Biochemist: How does a nanobody grip a surface that mixes exposed hydrophobic side chains with charges of both signs? That is the problem at this site on serine/threonine-protein phosphatase 1 from Chlorobiaceae.

The target is: MTTDNPPIQAQQRIIAIGDIHGCPHTLDALLRKISPQQEDLLVFLGDYIDRGPSTRETIDRLIELRDTMQCCFIMGNHEQMLIDSLERADPSVWLDNGGTATLASYNLEDPSQIPARHLDFIRSCSYFHETPEFIFVHGGLDPEMTVRDNLAFLQPQAYCWMRRHLEPQFLQQSSKRWEKTVVCAHTPTEEVILHERLISIDTGCVYTNRIGLGKLTAVVLPERHILQEKNLDIESA

The starting nanobody is: QLQLVESGGGLVQAGGSMRLSCAASRNDDYNLEGWHRQAPGKQRELVAKINKDGAYYADSVKGRFTISRDNTKNTVYLQMNSLKVEDTAVYYCAAYLVFGSEEYWGQGTQVTVSS

The two are predicted to dock like this:
């Protein structure tokens, strides 16, 4: 004689954070604004390394958060490029994409000498994280396929690089086939995108010299509340 | 520089068959390869995609079209059977690379299906 109704559980508060690119002081300031609680899930959307001044400190900080909070770390294309550089013993693509800043932050010339603890952290990142309402990826998903079909059909590395979903035809019409909301970063925009099926929050933290960028953005879910911090790691000229 | 070259288009009667080919100038860092088409006055639409694990088809072509790949020739094929007048379009080959954010597109090949 038990009820057939499934149990209703309170939704976990989820906080997604965009591309940090070696800016740990900006991250710290944003986290103070967020004031995360122990029961919150922090979802970091990738691109922790490269371009900014302090990759080493950023990775140390993220490891500390992993050890003290509920966290999910999404694989960014910059993390993938570093891993590929190590596996191929050829860092040229990674270095052309900002990897020299990462090496400088470790005072290294050879990425194989990055501390194992940091390389293990980077290798442990996930290509996606899924909840009933949201899927978190670094770049995005193919808008012409359902979320389920993307996960079944695309190589996961594609999620790190995807930009097709930002083409005008997919932003301005209900042509996205996604059955749940994709939360992503990777492509800097001056304003966040908050649409029914797309949340895109890369506001170009590391790009302090580009008009409208230079901010680190978090979104609080399910409420879709935006918090931002201007860059505190790179001096303005 | 990746280049994609389509071939095999032309005129065919309804109910007929045609095979399109897409040769790539170099191999192997693609996440996804496929075919799209654009009919006059319409937006470009997905026809089929292929990766190492299988193929994906638009509903309008399921059961009639087959995508396949010959890795030794770096070529993707689209076998089109039971063609209908509404299949008339320019067909574009595409590849999405693992590195970078770019998609590469061929110049397109015309398929015209006459009744």
């Amino acid at each position: 004689m038990t009820t057939d109704n499934p149990p209703i559980q309170a939704q976990q508060r989820i906080i997604a954070i965009g591309d940090i690119h070696g800016c740990p002081h900006t991250l710290d300031a944003l986290l103070r604004k967020i004031s995360p609680q122990q029961e919150d899930l922090l979802v970091f959307l990738g691109d922790y390394i490269d371009r900014g001044p302090s990759t080493r400190e950023t990775i140390d900080r993220l490891i500390e958060l992993r050890d003290t909070m509920q966290c999910c770390f999404i694989m960014g294309n910059h993390e993938q490029m570093l891993i590929d550089s190590l596996e191929r013993a050829d860092p040229s693509v990674w270095l052309d994409n900002g990897g020299t800043a990462t090496l400088a932050s470790y005072n290294l010339e050879d990425p194989s000498q990055i501390p194992a603890r940091h390389l293990d952290f980077i290798r442990s990142c996930s290509y996606f994280h899924e909840t009933p309402e949201f899927i978190f990826v670094h770049g995005g998903l193919d808008p012409e396929m359902t979320v389920r079909d993307n996960l079944a059909f695309l190589q996961p590395q594609a999620y790190c690089w995807m930009r097709r979903h930002l083409e005008p035809q997919f932003l301005q019409q209900s042509s996205k086939r996604w059955e749940k909301t994709v939360v992503c970063a990777h492509t800097p925009t001056e304003e966040v995108i908050l649409h029914e099926r797309l949340i895109s929050i890369d506001t170009g933290c590391v790009y302090t010299n580009r008009i409208g960028l230079g901010k680190l953005t978090a979104v609080v879910l399910p409420e879709r509340h935006i918090l931002q911090e201007k860059n505190l790691d790179i001096e303005s000229a | 520089q990746l280049q994609l070259v389509e071939s095999g288009g032309g005129l065919v009667q309804a109910g007929g068959s045609m095979r399109l080919s897409c040769a790539a100038s170099r191999n192997d860092d693609y996440n996804l390869e496929g075919w799209h088409r654009q009919a006059p006055g319409k937006q470009r639409e997905l026809v089929a995609k292929i990766n190492k694990d299988g193929a994906y088809y638009a509903d309008s072509v399921k059961g009639r079209f087959t995508i396949s790949r010959d890795n030794t020739k770096n070529t993707v094929y689209l076998q089109m059977n039971s063609l209908k007048v509404e299949d008339t379009a320019v067909y574009y080959c595409a590849a999405y690379l693992v590195f970078g954010s770019e998609e590469y597109w061929g110049q397109g090949t015309q398929v015209t299906v006459s009744s």

Structural biologist: Every structure and effect on binding here comes from a predictive model, with no laboratory measurement behind it. Numbering runs sequentially along each chain, not by an antibody scheme, so residues beyond 115 are always the target's.

Biochemist: What happens with Val98 to Ile and Phe99 to Arg, in the binder's CDR3?

Structural biologist: Val98 touches target Gln157 and hydrogen-bonds through its backbone to Trp161, while Phe99 meets target Asp84. The variant ranks far higher and becomes the template for further substitutions. Both new residues contact Trp161, Ile98 also meets Ala158, and binder Lys49 gains a salt bridge to Glu144. Covering the tryptophan may help, though neither substitution can be credited alone.

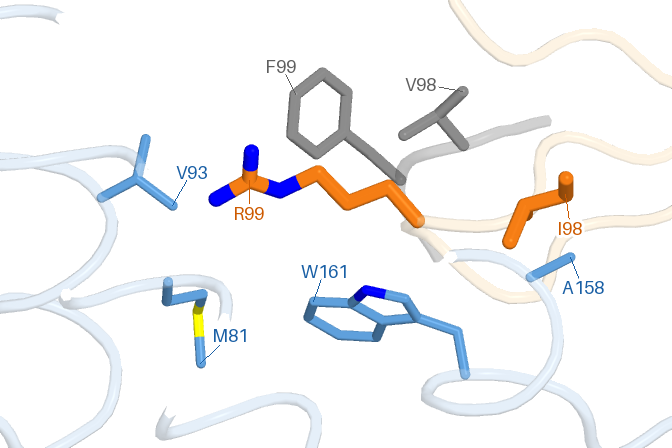
Val98 to Ile and Phe99 to Arg near target Ala158 and Trp161, with the old binder overlaid on the new pose, old side chains gray, new ones orange and target residues blue. Here and below, any dashes link polar atoms that lie close in one sampled model; only those that persist from model to model count as bonds in the text.

Biochemist: And Asn51 to Ser, in CDR2?

Structural biologist: Asn51 rests against target Phe153 and hydrogen-bonds to its backbone. Serine ranks lower. It keeps the bond but loses the packing, probably because it is shorter.

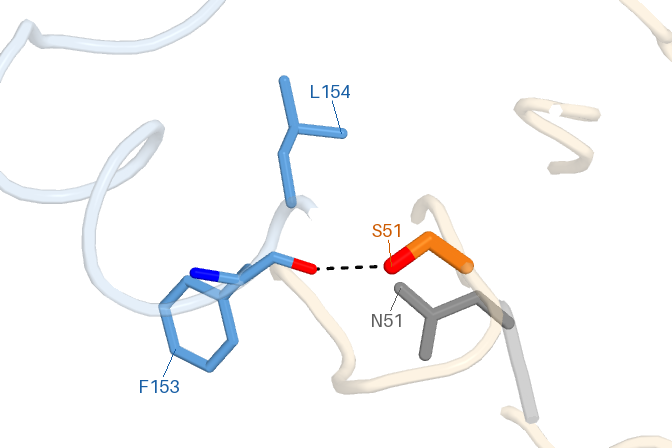
Asn51 to Ser beside target Phe153 and Leu154.

Biochemist: What about Asp53 to Arg, in the same loop?

Structural biologist: Asp53 only grazes target Gln155. Arginine is predicted to stabilize the complex and joins the template. It lies along Leu154 and Gln155 and hydrogen-bonds to the Leu154 backbone, so its reach plausibly helps.

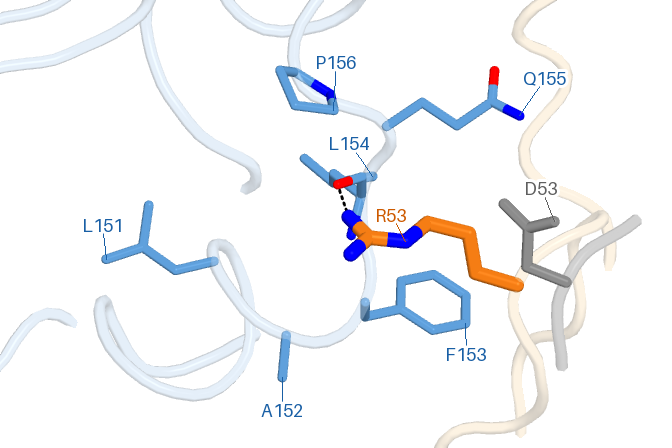
Asp53 to Arg beside target Leu154 and Gln155.

Biochemist: Suppose Leu32 to Pro, in CDR1, comes with Arg53 to Asp?

Structural biologist: Leu32 touches target Phe153 and Leu154, next to Arg53's contacts. This ranks far worse. The pose shifts, and neither new residue holds a steady contact. Proline may distort the loop, compounding the loss of arginine.

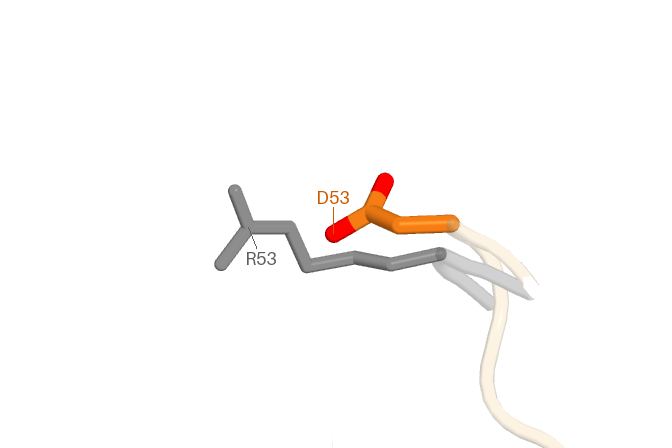
Arg53 to Asp, with the old binder overlaid on the new pose and no target residue near enough to draw.

Biochemist: And Arg53 to Asp with Ala55 to Leu?

Structural biologist: Arg53 holds target Leu154 and Gln155, while Ala55 just brushes Phe153. The pair ranks lower. Asp53 hydrogen-bonds to Gln155 but leaves Leu154, and Leu55 apparently adds too little contact to compensate.

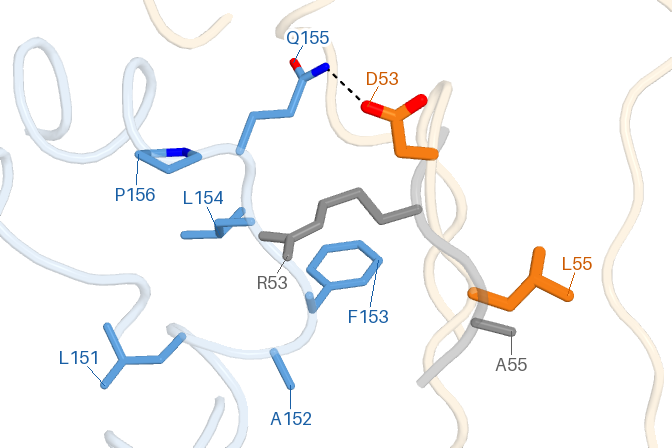
Arg53 to Asp and Ala55 to Leu near target Phe153, Leu154 and Gln155.

Biochemist: What does Asn51 to Leu do?

Structural biologist: Asn51 offers target Phe153 both packing and a hydrogen bond. Leucine is predicted to destabilize the complex. It touches Met145 and Phe153, but its side chain cannot hydrogen-bond, suggesting that packing alone is insufficient here.

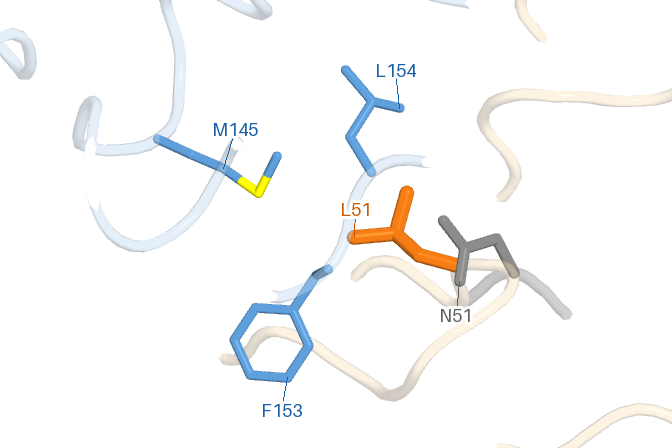
Asn51 to Leu near target Met145 and Phe153.

Biochemist: How about Lys49 to Phe with Tyr56 to His, both in CDR2?

Structural biologist: Lys49 forms salt bridges with target Asp142 and Glu144 and touches Phe153; Tyr56 covers Met145, Asp149 and Phe153. The variant ranks worse. His56 keeps those partners, while Phe49 meets Met145 and Phe153 but cannot pair with the acids, which is the likelier cost.

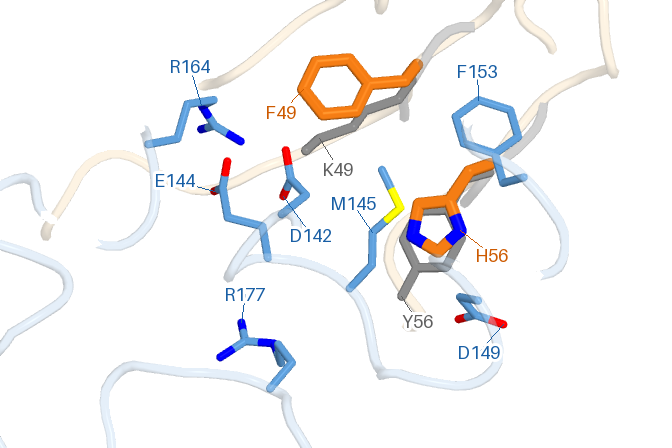
Lys49 to Phe and Tyr56 to His near target Asp142, Glu144, Met145 and Phe153.

Biochemist: And Tyr96 to Phe, in CDR3?

Structural biologist: Tyr96 leans on target Arg164 and hydrogen-bonds to its backbone. The ranking is essentially unchanged, and the template keeps tyrosine. Phe96 retains the packing, so the hydroxyl seems dispensable.

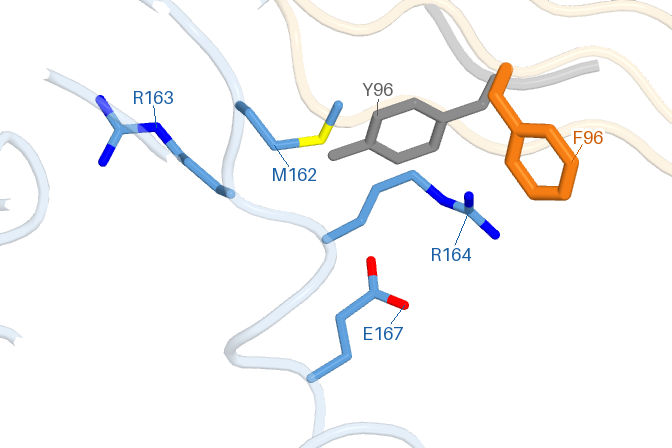
Tyr96 to Phe beside target Arg164.

Biochemist: What of Arg53 to Leu with Tyr56 to His?

Structural biologist: Arg53 engages target Leu154 and Gln155, and Tyr56 covers Met145, Asp149 and Phe153. This ranks about level, so the template stays. Leu53 touches Gln155, and His56 keeps tyrosine's partners. Arginine's advantage over aspartate may therefore reflect packing, or removal of an acid, more than positive charge.

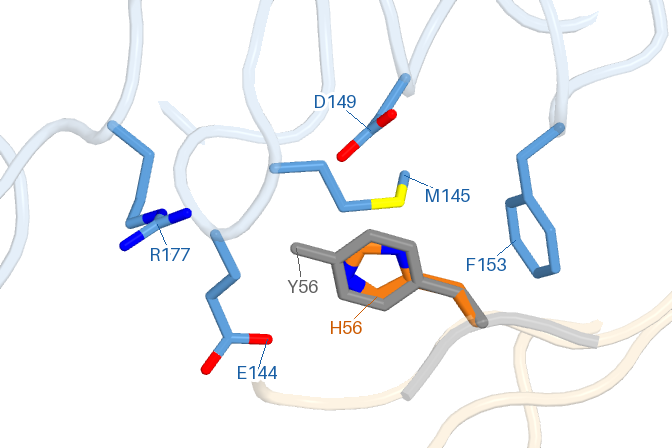
Tyr56 to His near target Met145, Asp149 and Phe153.

Biochemist: And Lys49 to Arg with Ile98 to Val?

Structural biologist: Lys49 bridges target Asp142 and Glu144, while Ile98 touches Ala158, Trp161 and Met162. The variant ranks higher and becomes the template. Both positions keep their partners, and binder Leu32 trades Leu154 for Asp142. Arginine's broad charged group may span two acids better, but the contacts don't settle the cause.

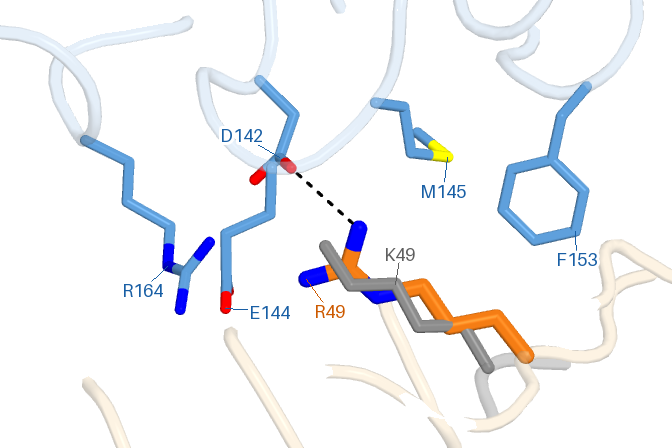
Lys49 to Arg near target Asp142, Glu144 and Phe153.

Biochemist: What happens with Leu32 to Val and Tyr56 to Asn?

Structural biologist: Leu32 now touches target Asp142, and Tyr56 still covers Met145, Asp149 and Phe153. The pair is predicted to destabilize the complex greatly. Val32 meets Phe153 instead, and Asn56 loses Asp149. The smaller side chains probably fill the interface less well.

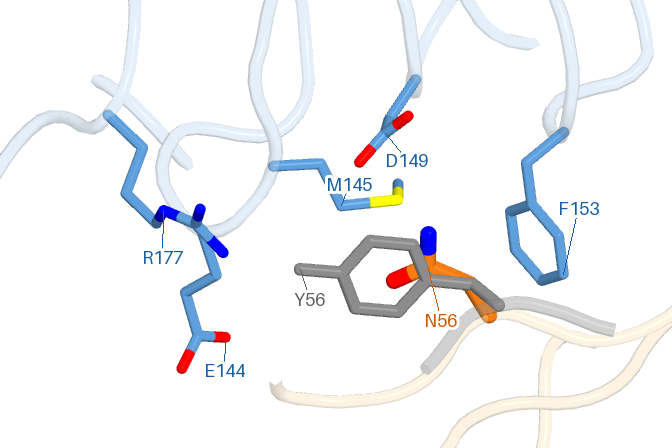
Tyr56 to Asn near target Met145, Asp149 and Phe153.

Biochemist: How about Arg49 to Lys with Tyr96 to Glu?

Structural biologist: Arg49 pairs with both target acids, and Tyr96 lies against Arg164. This ranks far lower. Lys49 bridges only Asp142, while Glu96 loses Arg164 and sits near Asp142. Charge repulsion and the missing ring may both contribute.

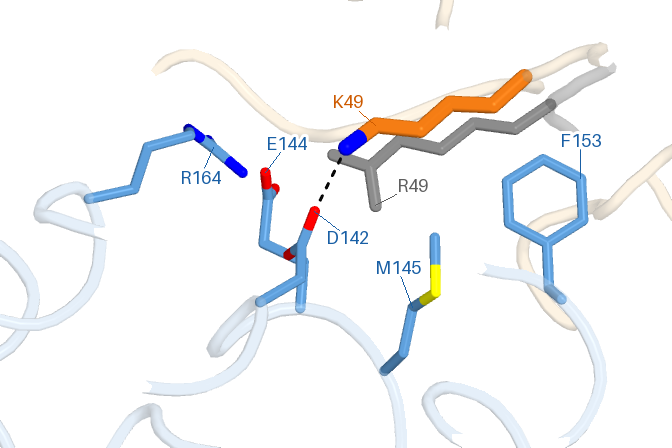
Arg49 to Lys near target Asp142 and Glu144.

Biochemist: And Leu32 to Asn with Asn51 to Phe?

Structural biologist: Leu32 contacts target Asp142, and Asn51 bonds to the Phe153 backbone. The variant ranks far worse. Asn32 finds no lasting partner, while Phe51 touches Met145, Phe153 and Leu154 without that bond. The added hydrophobic contact apparently cannot repay the losses.

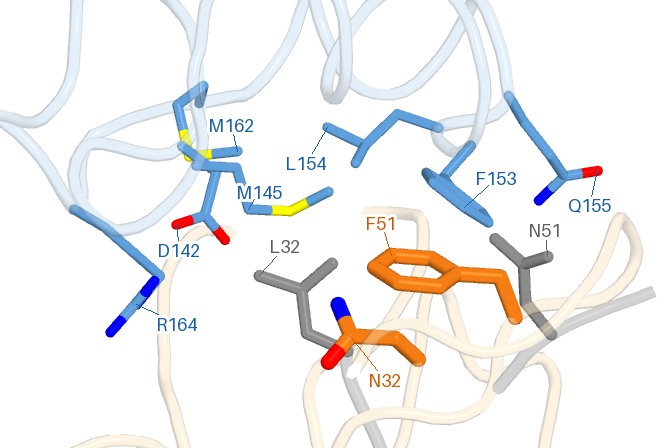
Leu32 to Asn and Asn51 to Phe near target Asp142, Met145, Phe153 and Leu154.

Biochemist: What about Asp29 to Glu, in CDR1, with Arg99 to Tyr?

Structural biologist: Asp29 skims target Gln155, and Arg99 rests on Trp161. The ranking hardly moves, and the template stands. Glu29 remains peripheral and Tyr99 still meets Trp161, suggesting that this contact needs no positive charge.

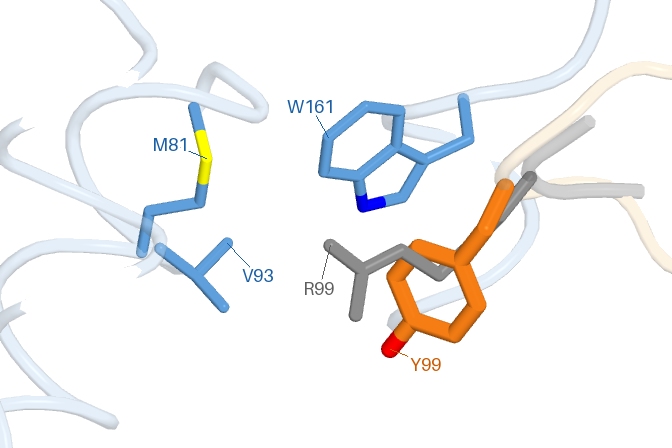
Arg99 to Tyr near target Met81, Val93 and Trp161.

Biochemist: And Asn51 to Tyr with Arg99 to Lys?

Structural biologist: Asn51 bonds to the target's Phe153 backbone, and Arg99 contacts Trp161. This ranks much lower. Lys99 keeps Trp161, while Tyr51 meets Met145, Phe153 and Leu154 but loses the bond. Binder framework residues His36 and Leu46 also lose Glu144, so the bulky ring may disturb the surrounding fit.

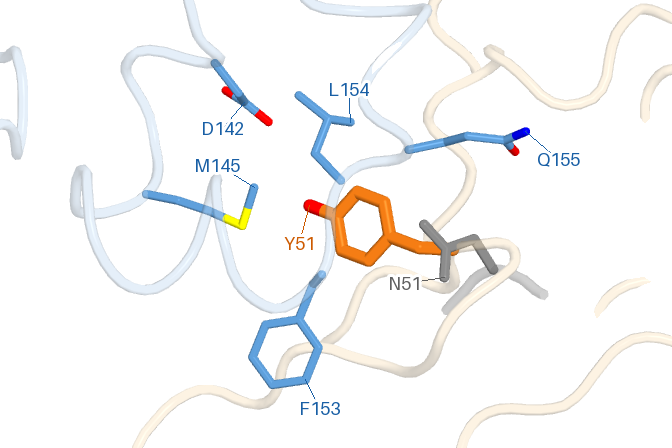
Asn51 to Tyr near target Met145, Phe153 and Leu154.

Biochemist: What does Arg49 to Ser do with Ser101 to Tyr?

Structural biologist: Arg49 bridges target Asp142 and Glu144, while Ser101, in CDR3, scarcely reaches Arg163. The pair is predicted to destabilize the complex strongly. Ser49 keeps only Phe153, Tyr101 meets Ala158, Trp161 and Met162, and the pose shifts. The lost salt bridges are a likely cause, though the new ring could also displace the binder.

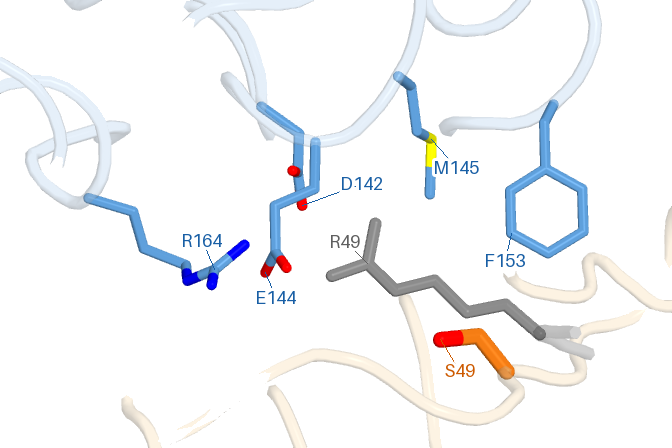
Arg49 to Ser near target Asp142, Glu144 and Phe153.

Biochemist: Which design ranks best overall?

Structural biologist: The template carrying Lys49 to Arg, Asp53 to Arg and Phe99 to Arg, with Val98 restored. It ranks far above the start, and its interface is confidently predicted.

Its sequence is: QLQLVESGGGLVQAGGSMRLSCAASRNDDYNLEGWHRQAPGKQRELVARINKRGAYYADSVKGRFTISRDNTKNTVYLQMNSLKVEDTAVYYCAAYLVRGSEEYWGQGTQVTVSS

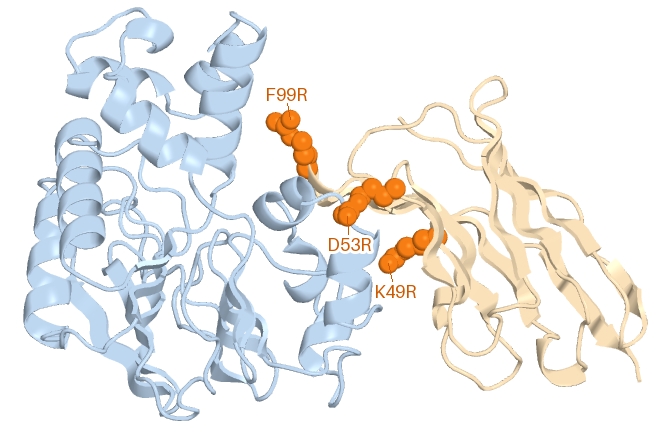
The whole final complex, with the target pale blue, the binder pale orange and side chains that differ from the start as orange spheres.

Biochemist: So what does this target want from a binder?

Structural biologist: The predictions favor a long, positive side chain at binder position 49, pairing with target Asp142 and Glu144. They favor asparagine at 51, which both fits against Phe153 and bonds to its backbone, and a residue at 53 that lies along Gln155, such as arginine or perhaps leucine. Rings suit 56, over Met145, Asp149 and Phe153, and 96, against Arg164. Around Trp161, valine or isoleucine fits at 98, and arginine or tyrosine at 99.

They disfavor replacing Asn51 with something smaller or more hydrophobic, and placing aspartate at 53. On the evidence of paired substitutions only, they also argue against removing the charge at 49, replacing Leu32, or putting asparagine at 56 or glutamate at 96.